The target is an HTH dtxR-type domain-containing protein from Archaea.

Target sequence: MRKAKDYLLTIYTLQRKYKVARVRDVANYLGLTKAAVTITVKGLVRRGLVKHERYSYIELTPQGESLAVPLYTSAQRLAAIFRELGMSSAIARSTAEYIVVSAPGNVLSQFLTALEAFKKGG

Starting nanobody, numbered sequentially along its chain: QVQLVESGGGLVQAGGSLRLSCAASGFTFSSYTMAWYRQAPGKEREWVAAITPTDGTPKYADSVKGRFTISRDNAKNTVYLQMNSLKPEDTAVYYCYVLIDDDYWGQGTQVTVSA

In silico complex, binder last:
């Protein structure tokens, strides 16, 4: 489950940054081999979350996108707060993404709510 | 603990309408995409619709686009599926779904559309 969130977030992020998400780009981003990425992407295709064409591009389906968007939005919100707190852009982004895909249960949503409330007038 | 409880299923004639509800608890409802899936006898579970948390953007499977409307009420922790122009092919058990740390499913509600 956390693996799927990692991939959905990464694929969406790459598509927004570079317009396409290739297996090699996902592998580099996640620090994995292309073989490991290919295996996981096949599983995501079977679940209807992505399409993977013979052109090596990975595309989110509407189902996959609906799951990826809130992950991306939460990561952007959290990274922005971390940058305001003085973290470098690279560290802020990687830390935010780790929290977003790894947080159990309600932890992420409570964390973001508390941080944003503190920021506004806290 | 995460709980999803569907209601509103039943028997309806083709061309009719039903509204499904899913009451959610045990998580911050307003922070997660909510979705509906369905499973007809002898078939695999298939995605029907989803609605994102931020601005409530709905997405639909092609087979239901234009006939079904997903909506959410964050104050009531409830997601809805308005099903219009129902066809016998829509007969299935309908499941509420959320992805948090894991996949969470409701118990399902039966929708039967008679010819």
């Amino acid at each position: 489950m956390r693996k799927a969130k990692d991939y959905l977030l990464t694929i969406y992020t790459l598509q927004r940054k570079y317009k396409v998400a290739r297996v090699r780009d996902v592998a580099n981003y996640l620090g994995l081999t292309k073989a490991a990425v290919t295996i996981t992407v096949k599983g995501l295709v079977r679940r209807g979350l992505v399409k993977h064409e013979r052109y090596s591009y990975i595309e989110l389906t509407p189902q996959g996108e609906s799951l990826a968007v809130p992950l991306y939005t939460s990561a952007q919100r959290l990274a922005a707060i971390f940058r305001e707190l003085g973290m470098s852009s690279a560290i802020a982004r990687s830390t935010a993404e780790y929290i977003v895909v790894s947080a159990p249960g309600n932890v992420l949503s409570q964390f973001l709510t508390a941080l944003e409330a503190f920021k506004k007038g806290g | 603990q995460v709980q999803l409880v569907e209601s509103g299923g039943g028997l309806v004639q083709a061309g009719g309408s039903l509204r499904l509800s899913c009451a959610a608890s045990g998580f911050t409802f307003s922070s997660y995409t909510m979705a509906w899936y369905r499973q007809a006898p002898g078939k695999e579970r298939e995605w029907v619709a989803a609605i994102t948390p931020t601005d409530g953007t709905p997405k639909y499977a092609d087979s239901v686009k234009g006939r079904f409307t997903i909506s959410r009420d964050n104050a009531k922790n409830t997601v809805y599926l308005q099903m219009n122009s129902l066809k016998p092919e829509d007969t299935a058990v309908y499941y509420c779904y959320v992805l948090i740390d894991d996949d969470y499913w409701g118990q399902g509600t039966q929708v039967t559309v008679s010819a």

The structures and binding effects described here, however plausible, are computed predictions and have not been measured.

The first candidate makes the change L99I in CDR3 of the starting design, which serves as the parent. As long as L99I is included, the binder is predicted to underperform the parent by a wide margin. Leu99 rests against the target's Lys5 and Leu67, whereas the isoleucine version cannot be placed reliably on the target. The two side chains are similarly hydrophobic, so the likely problem is shape: isoleucine branches right beside the backbone.

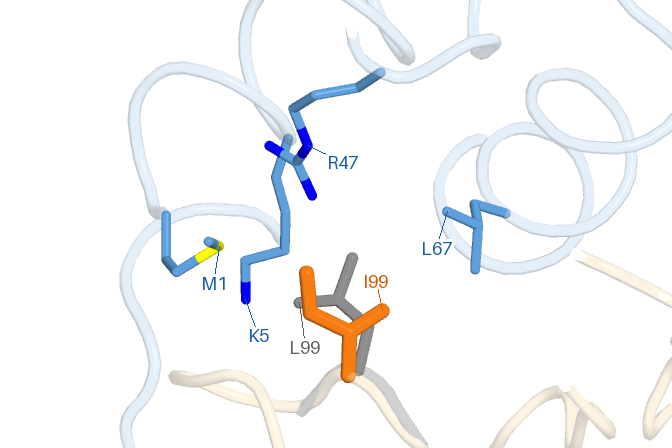
L99I is overlaid on the parent's pose near target Met1, Lys5, Arg47 and Leu67, with the old side chain gray, the new one orange and target residues blue. Only one of the repeated predictions is pictured each time, with dashes for its possible hydrogen bonds; some don't hold up in repeat predictions, and the text doesn't count them.

Carrying G26L and F27S in CDR1 and A50K in CDR2, the binder is severely impaired in predicted binding relative to the parent. Gly26 and Phe27 only graze target Asn106, and Ala50 just reaches target Ser66. With all three replaced, no convincing complex emerges. Such faint contacts do not explain the loss, and no single change can be blamed.

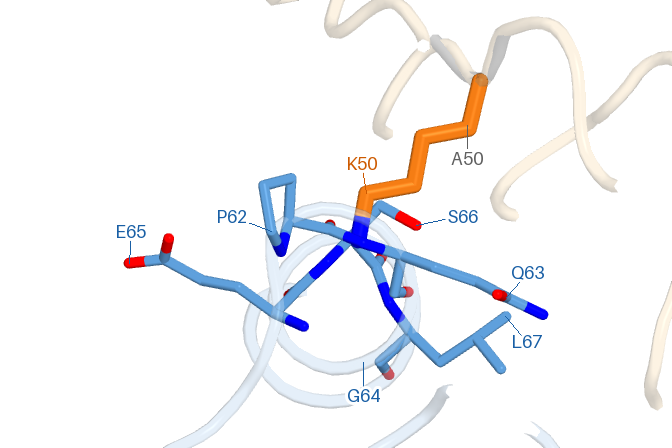
A50K is overlaid on the parent's pose beside target residues Pro62 through Leu67.

In the L99P variant, modelled recognition of the target is far poorer than in the parent. The leucine that lies against target Lys5 and Leu67 is gone, and the binding arrangement becomes uncertain. Proline has less reach and restricts the backbone, so it may both remove packing and distort CDR3.

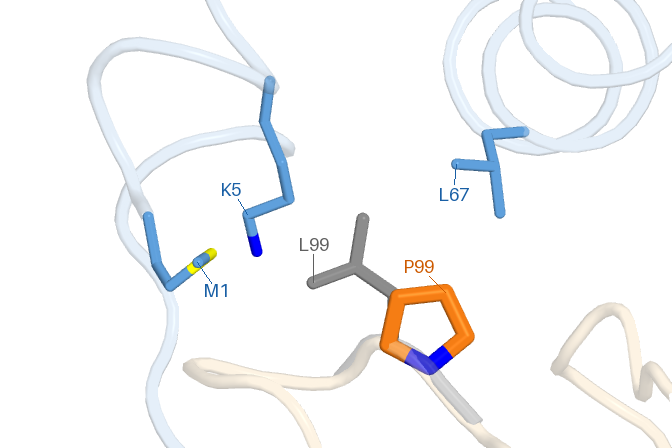
L99P is overlaid on the parent's pose near target Met1, Lys5 and Leu67.

With D101E in CDR3, the binder is expected to underperform the parent. Asp101 sits against Pro104 in a target loop, while the glutamate candidate has no dependable placement. The charge is the same, which suggests that the extra methylene is awkward at this spot.

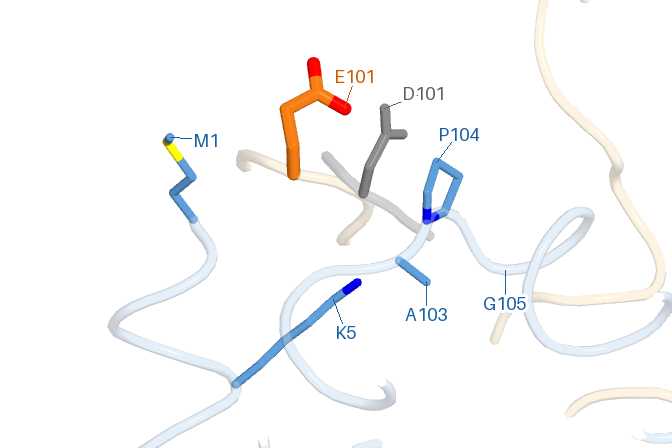
D101E is shown with target Met1, Lys5, Ala103, Pro104 and Gly105.

Carrying I100R, also in CDR3, the binder has weaker predicted binding than the parent. Ile100 hydrogen bonds to target Lys5 through its backbone. Arginine could in principle do the same, yet the candidate settles into no clear pose. A long, charged side chain may favor a different loop shape, but the contacts leave the cause open.

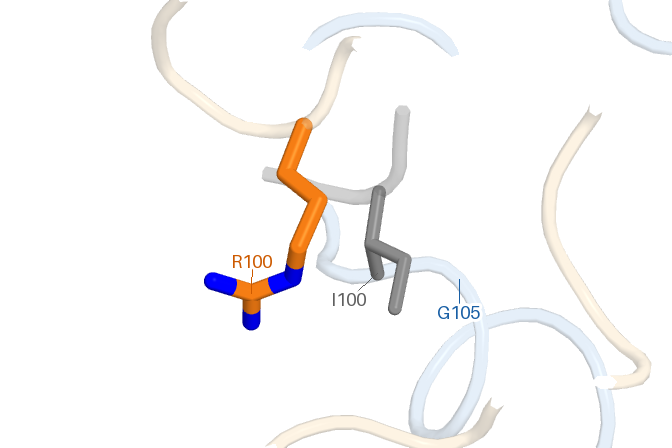
I100R is shown beside target Gly105.

In the variant combining Y32E in CDR1 with Y97W and D103N in CDR3, computed recognition is much poorer than in the parent. Before the changes, Tyr32 hydrogen bonds to the backbone of target Gly105, Tyr97 brushes target Arg47 and Leu67, and Asp103 touches target Met1 and forms a salt bridge with Arg47. Afterward, no trustworthy complex is found. Neutral asparagine cannot keep a salt bridge, although its effect cannot be separated from those of the other changes.

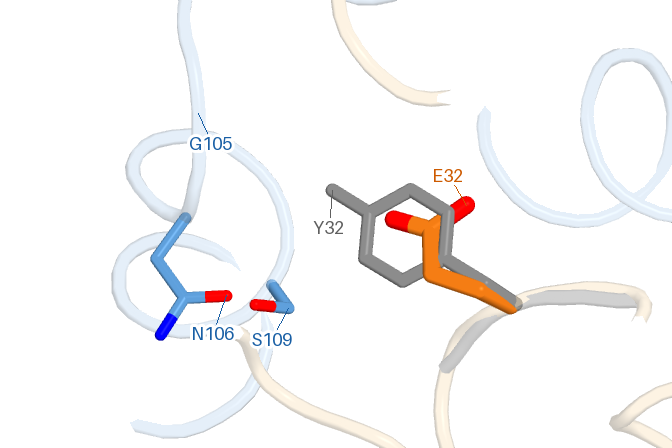
Y32E is overlaid on the parent's pose near target Gly105, Asn106 and Ser109.

As long as K59Y is included in CDR2, the binder is predicted to outbind the parent by a wide margin. Lys59 lies against Pro62 and Glu65 on a target helix, forming a salt bridge with the glutamate. Tyr59 keeps both neighbors, replaces the salt bridge with a hydrogen bond and also reaches target Ser66. A broad, rigid ring probably covers this helix face better than a flexible lysine does. This candidate becomes the parent.

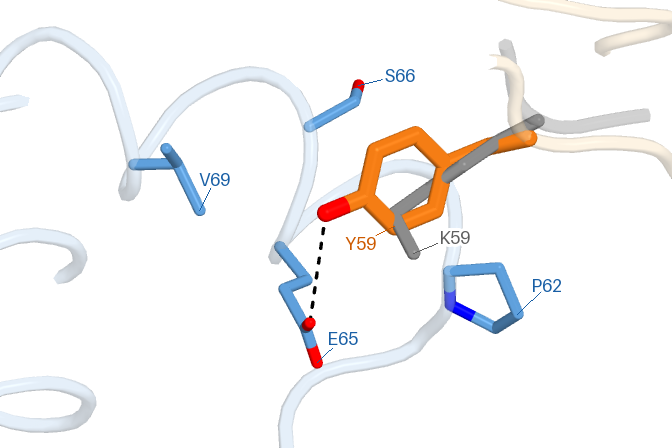
K59Y is shown with target Pro62, Glu65, Ser66 and Val69.

Carrying Y97P, the binder is impaired in modelled binding relative to the new parent. Tyr97 makes only glancing contact with target Arg47 and Leu67, and proline makes none that persists. Other interactions disappear too: the hydrogen bond from Tyr59 to target Glu65, the backbone bond from Ile100 to target Lys5, and the salt bridge from Asp103 to target Arg47. Proline at the base of CDR3 plausibly shifts the loop and the way the binder sits.

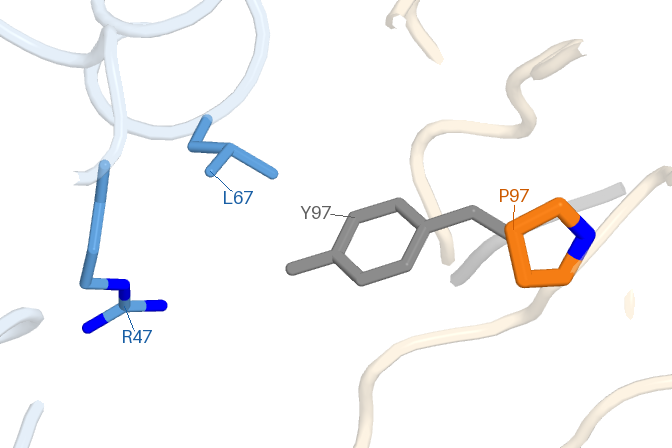
Y97P is shown with target Arg47 and Leu67.

In the Y32M variant, predicted recognition is poorer than in the parent. Methionine still touches target Gly105, but it has no hydroxyl and loses the hydrogen bond that tyrosine makes to that residue's backbone. The bond between Tyr59 and target Glu65 also goes. The remaining nonpolar contact seems too little to compensate.

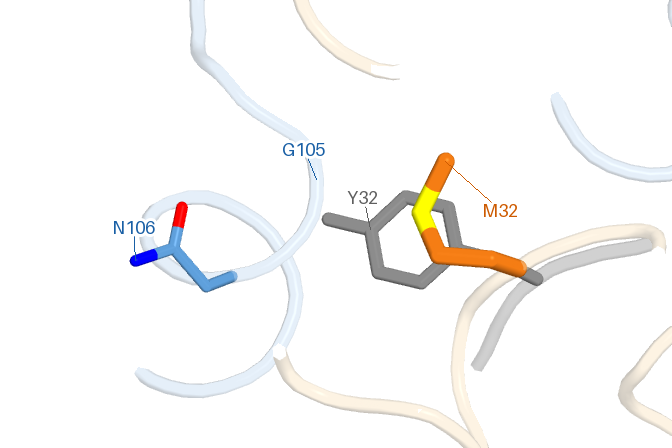
Y32M is shown with target Gly105 and Asn106.

With T28S and Y32G in CDR1 and L99F in CDR3, the binder is expected to outbind the parent. Thr28 hydrogen bonds to target Asn106 and Tyr32 to target Gly105, whereas Ser28 and Gly32 make no lasting contact. Leu99 meets target Met1 and Leu67 in this parent, and Phe99 keeps only Met1. The polar links from Tyr59, Ile100 and Asp103 to target Glu65, Lys5 and Arg47, respectively, are also lost.

In exchange, Ser30 gains a hydrogen bond to target Ser109, Ser31 settles against target Asn106, and Thr52 reaches target Pro70. The binder appears to reseat itself, perhaps because removing the ring at position 32 lets neighboring residues approach. No change can be credited alone, and all three pass into the new parent.

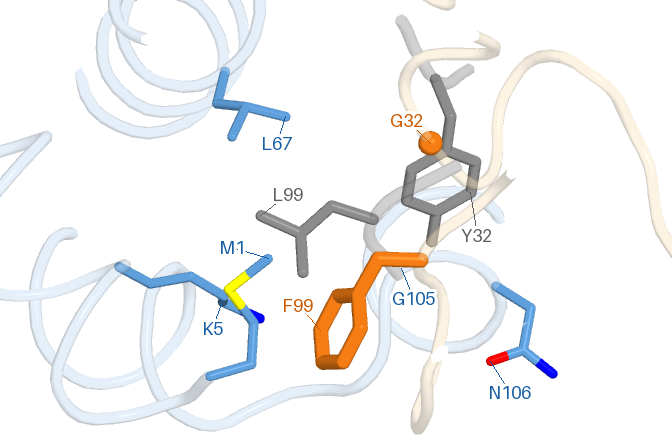
L99F and Y32G are shown with target Met1, Lys5, Leu67, Gly105 and Asn106.

Carrying Y59Q, F99I and I100G, the binder is greatly impaired in predicted binding. In the parent, Tyr59 covers target Pro62, Glu65 and Ser66, and Phe99 meets target Met1. Ile100 now lies against target Gly105 and Asn106, with a backbone-to-backbone hydrogen bond to Gly105. The candidate has no well-defined pose, possibly because it loses two aromatic rings and loosens CDR3 at once.

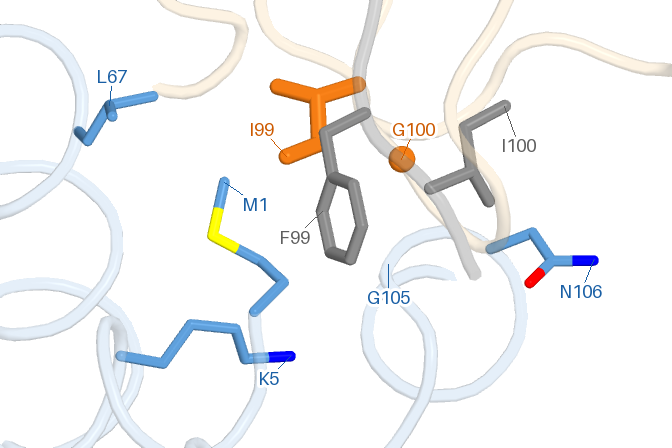
F99I and I100G are overlaid on the parent's pose near target Met1, Lys5, Leu67, Gly105 and Asn106.

In the F99Y variant, computed recognition of the target is improved over the parent. Both rings rest on target Met1, and the added hydroxyl shows no new hydrogen bond, so the contacts do not account for the gain. A polar tip may simply suit a partly exposed position. Tyr99 is carried forward in the new parent.

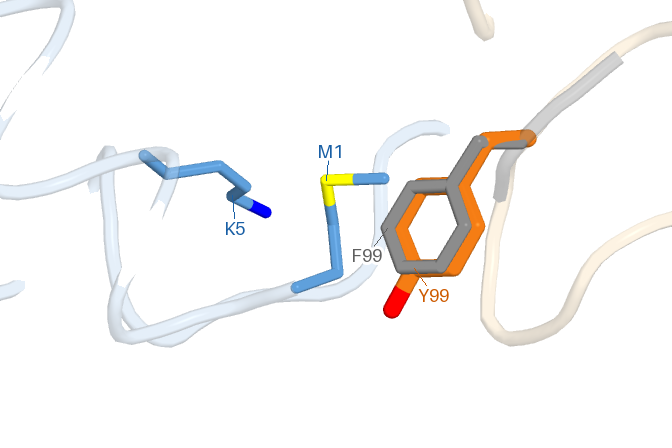
F99Y is shown with target Met1 and Lys5.

As long as T52N is included in CDR2, the binder is predicted to underperform the parent. Thr52 fits against target Ser66 and Pro70, while asparagine only skims Val69 and Pro70. The binder's Thr33 also loses its contact with target Leu67. Threonine's compact, methyl-bearing side chain probably fits this helix surface better than a polar amide.

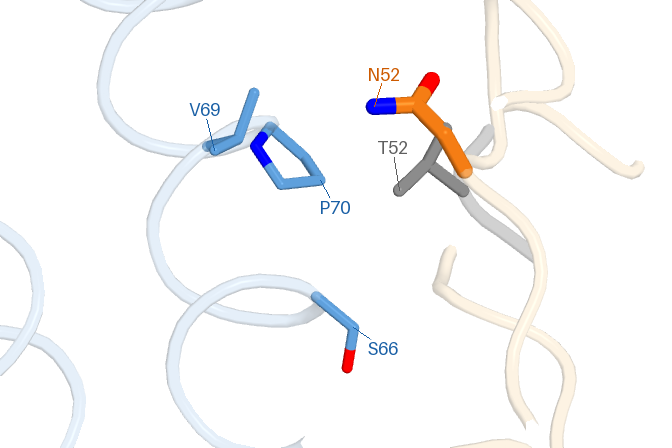
T52N is shown with target Ser66, Val69 and Pro70.

Carrying I100T, the binder is far weaker than the parent in modelled binding. Threonine keeps neither the packing of Ile100 against target Gly105 and Asn106 nor its backbone hydrogen bond. Tyr99 leaves target Met1 to touch Leu67 and hydrogen bond to Gln63, and Asp101 gains a salt bridge with target Lys5, but these additions do not make up the loss. Threonine branches as isoleucine does, so hydrophobic bulk is the likely missing feature.

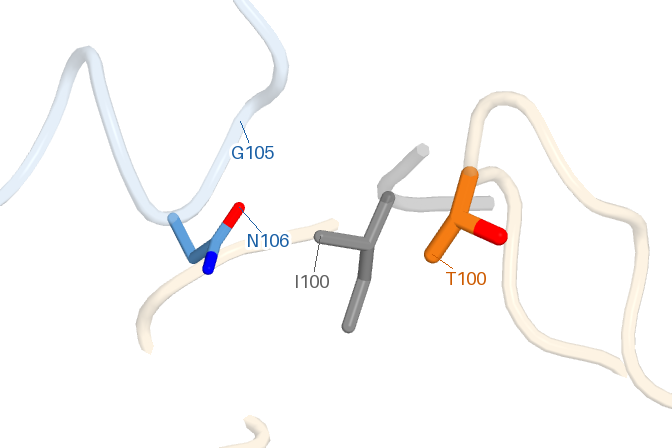
I100T is shown with target Gly105 and Asn106.

In the variant with S31N, Y59H and I100T, predicted recognition is far poorer than in the parent. The changes touch all three CDRs: Ser31 against target Asn106, Tyr59 against the helix around target Glu65, and Ile100 against target Gly105 and Asn106. No reliable complex results. I100T is very damaging alone and could be sufficient here, so little can be concluded about the other two.

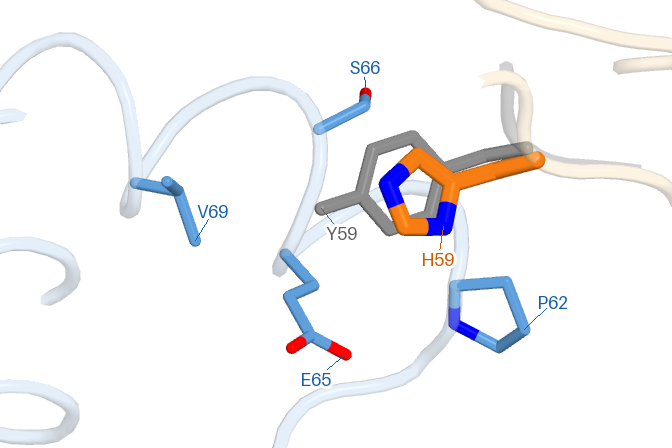
Y59H is overlaid on the parent's pose near target Pro62, Glu65, Ser66 and Val69.

With Y99L, which restores the starting residue, the binder is expected to underperform the parent. Leucine and tyrosine both contact target Met1, so the difference is not a change of partner. Aromatic rings often pair favorably with methionine, which may give tyrosine the advantage.

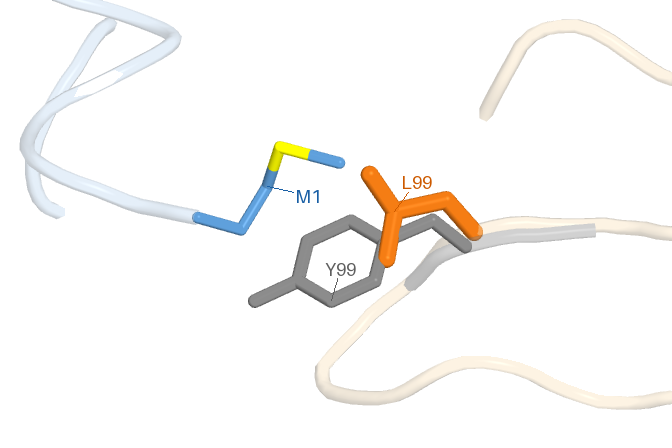
Y99L is shown beside target Met1.

Carrying S31I, Y59L and I100R, the binder is heavily impaired in computed binding relative to the parent. The changes enlarge the small residue beside target Asn106, remove the ring over target Pro62, Glu65 and Ser66, and put a charge where isoleucine meets target Gly105. The candidate's position on the target is unresolved, and any of the three could contribute.

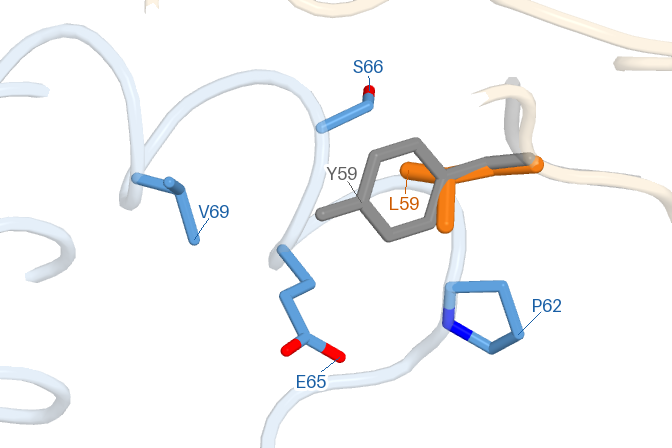
Y59L is overlaid on the parent's pose near target Pro62, Glu65, Ser66 and Val69.

In the variant with S31T, Y59N and Y99F, modelled recognition is much poorer than in the parent. Ser31 contacts target Asn106, Tyr59 the target helix and Tyr99 target Met1, but their replacements cannot be located with confidence. Y99F reverses an earlier gain, and asparagine is probably too small to cover the helix as tyrosine does, though each change's share is unknown.

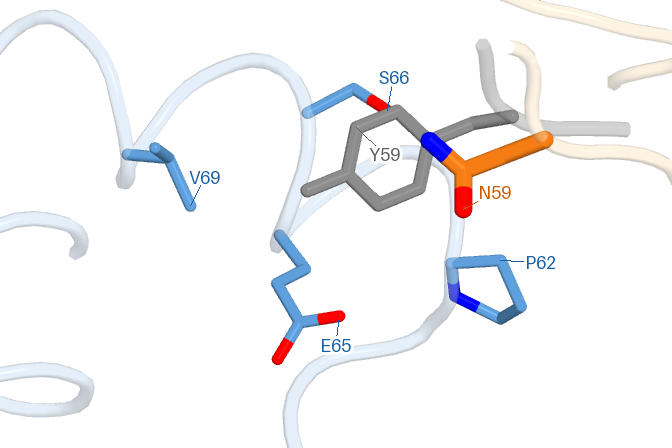
Y59N is overlaid on the parent's pose near target Pro62, Glu65, Ser66 and Val69.

The best design overall carries T28S, Y32G, K59Y and L99Y. It is predicted to bind far better than the starting nanobody, and its interface is modelled with confidence.

Final sequence: QVQLVESGGGLVQAGGSLRLSCAASGFSFSSGTMAWYRQAPGKEREWVAAITPTDGTPYYADSVKGRFTISRDNAKNTVYLQMNSLKPEDTAVYYCYVYIDDDYWGQGTQVTVSA

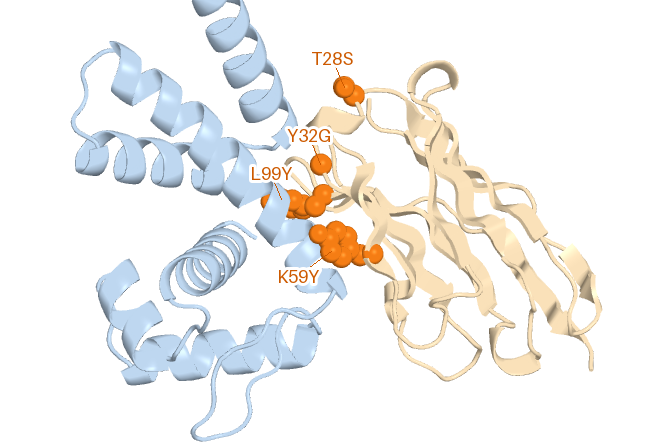
The whole final complex is shown with the target pale blue, the binder pale orange and the side chains that differ from the start as orange spheres.

The predictions favor a binder that covers two areas of this target. Along the helical stretch from target Pro62 to Pro70, they favor tyrosine at binder position 59, the largest gain from a single change, and compact threonine at 52. The binder's Thr33, Tyr37, Trp47 and Pro53 complete that surface, though their alternatives are untested.

Around target Met1 and Pro104 to Ser109, they favor an aromatic residue at binder position 99, preferably tyrosine, hydrophobic isoleucine at 100, and aspartate over glutamate at 101. In CDR1, Ser30 and Ser31 make the contacts, while Ser28 and Gly32 are supported only as part of a combination.

The changes to avoid, by these predictions, are proline at binder position 97 or 99, isoleucine at 99, threonine or arginine at 100, asparagine at 52 and methionine at 32. Close packing on both areas appears to matter more than keeping any one salt bridge.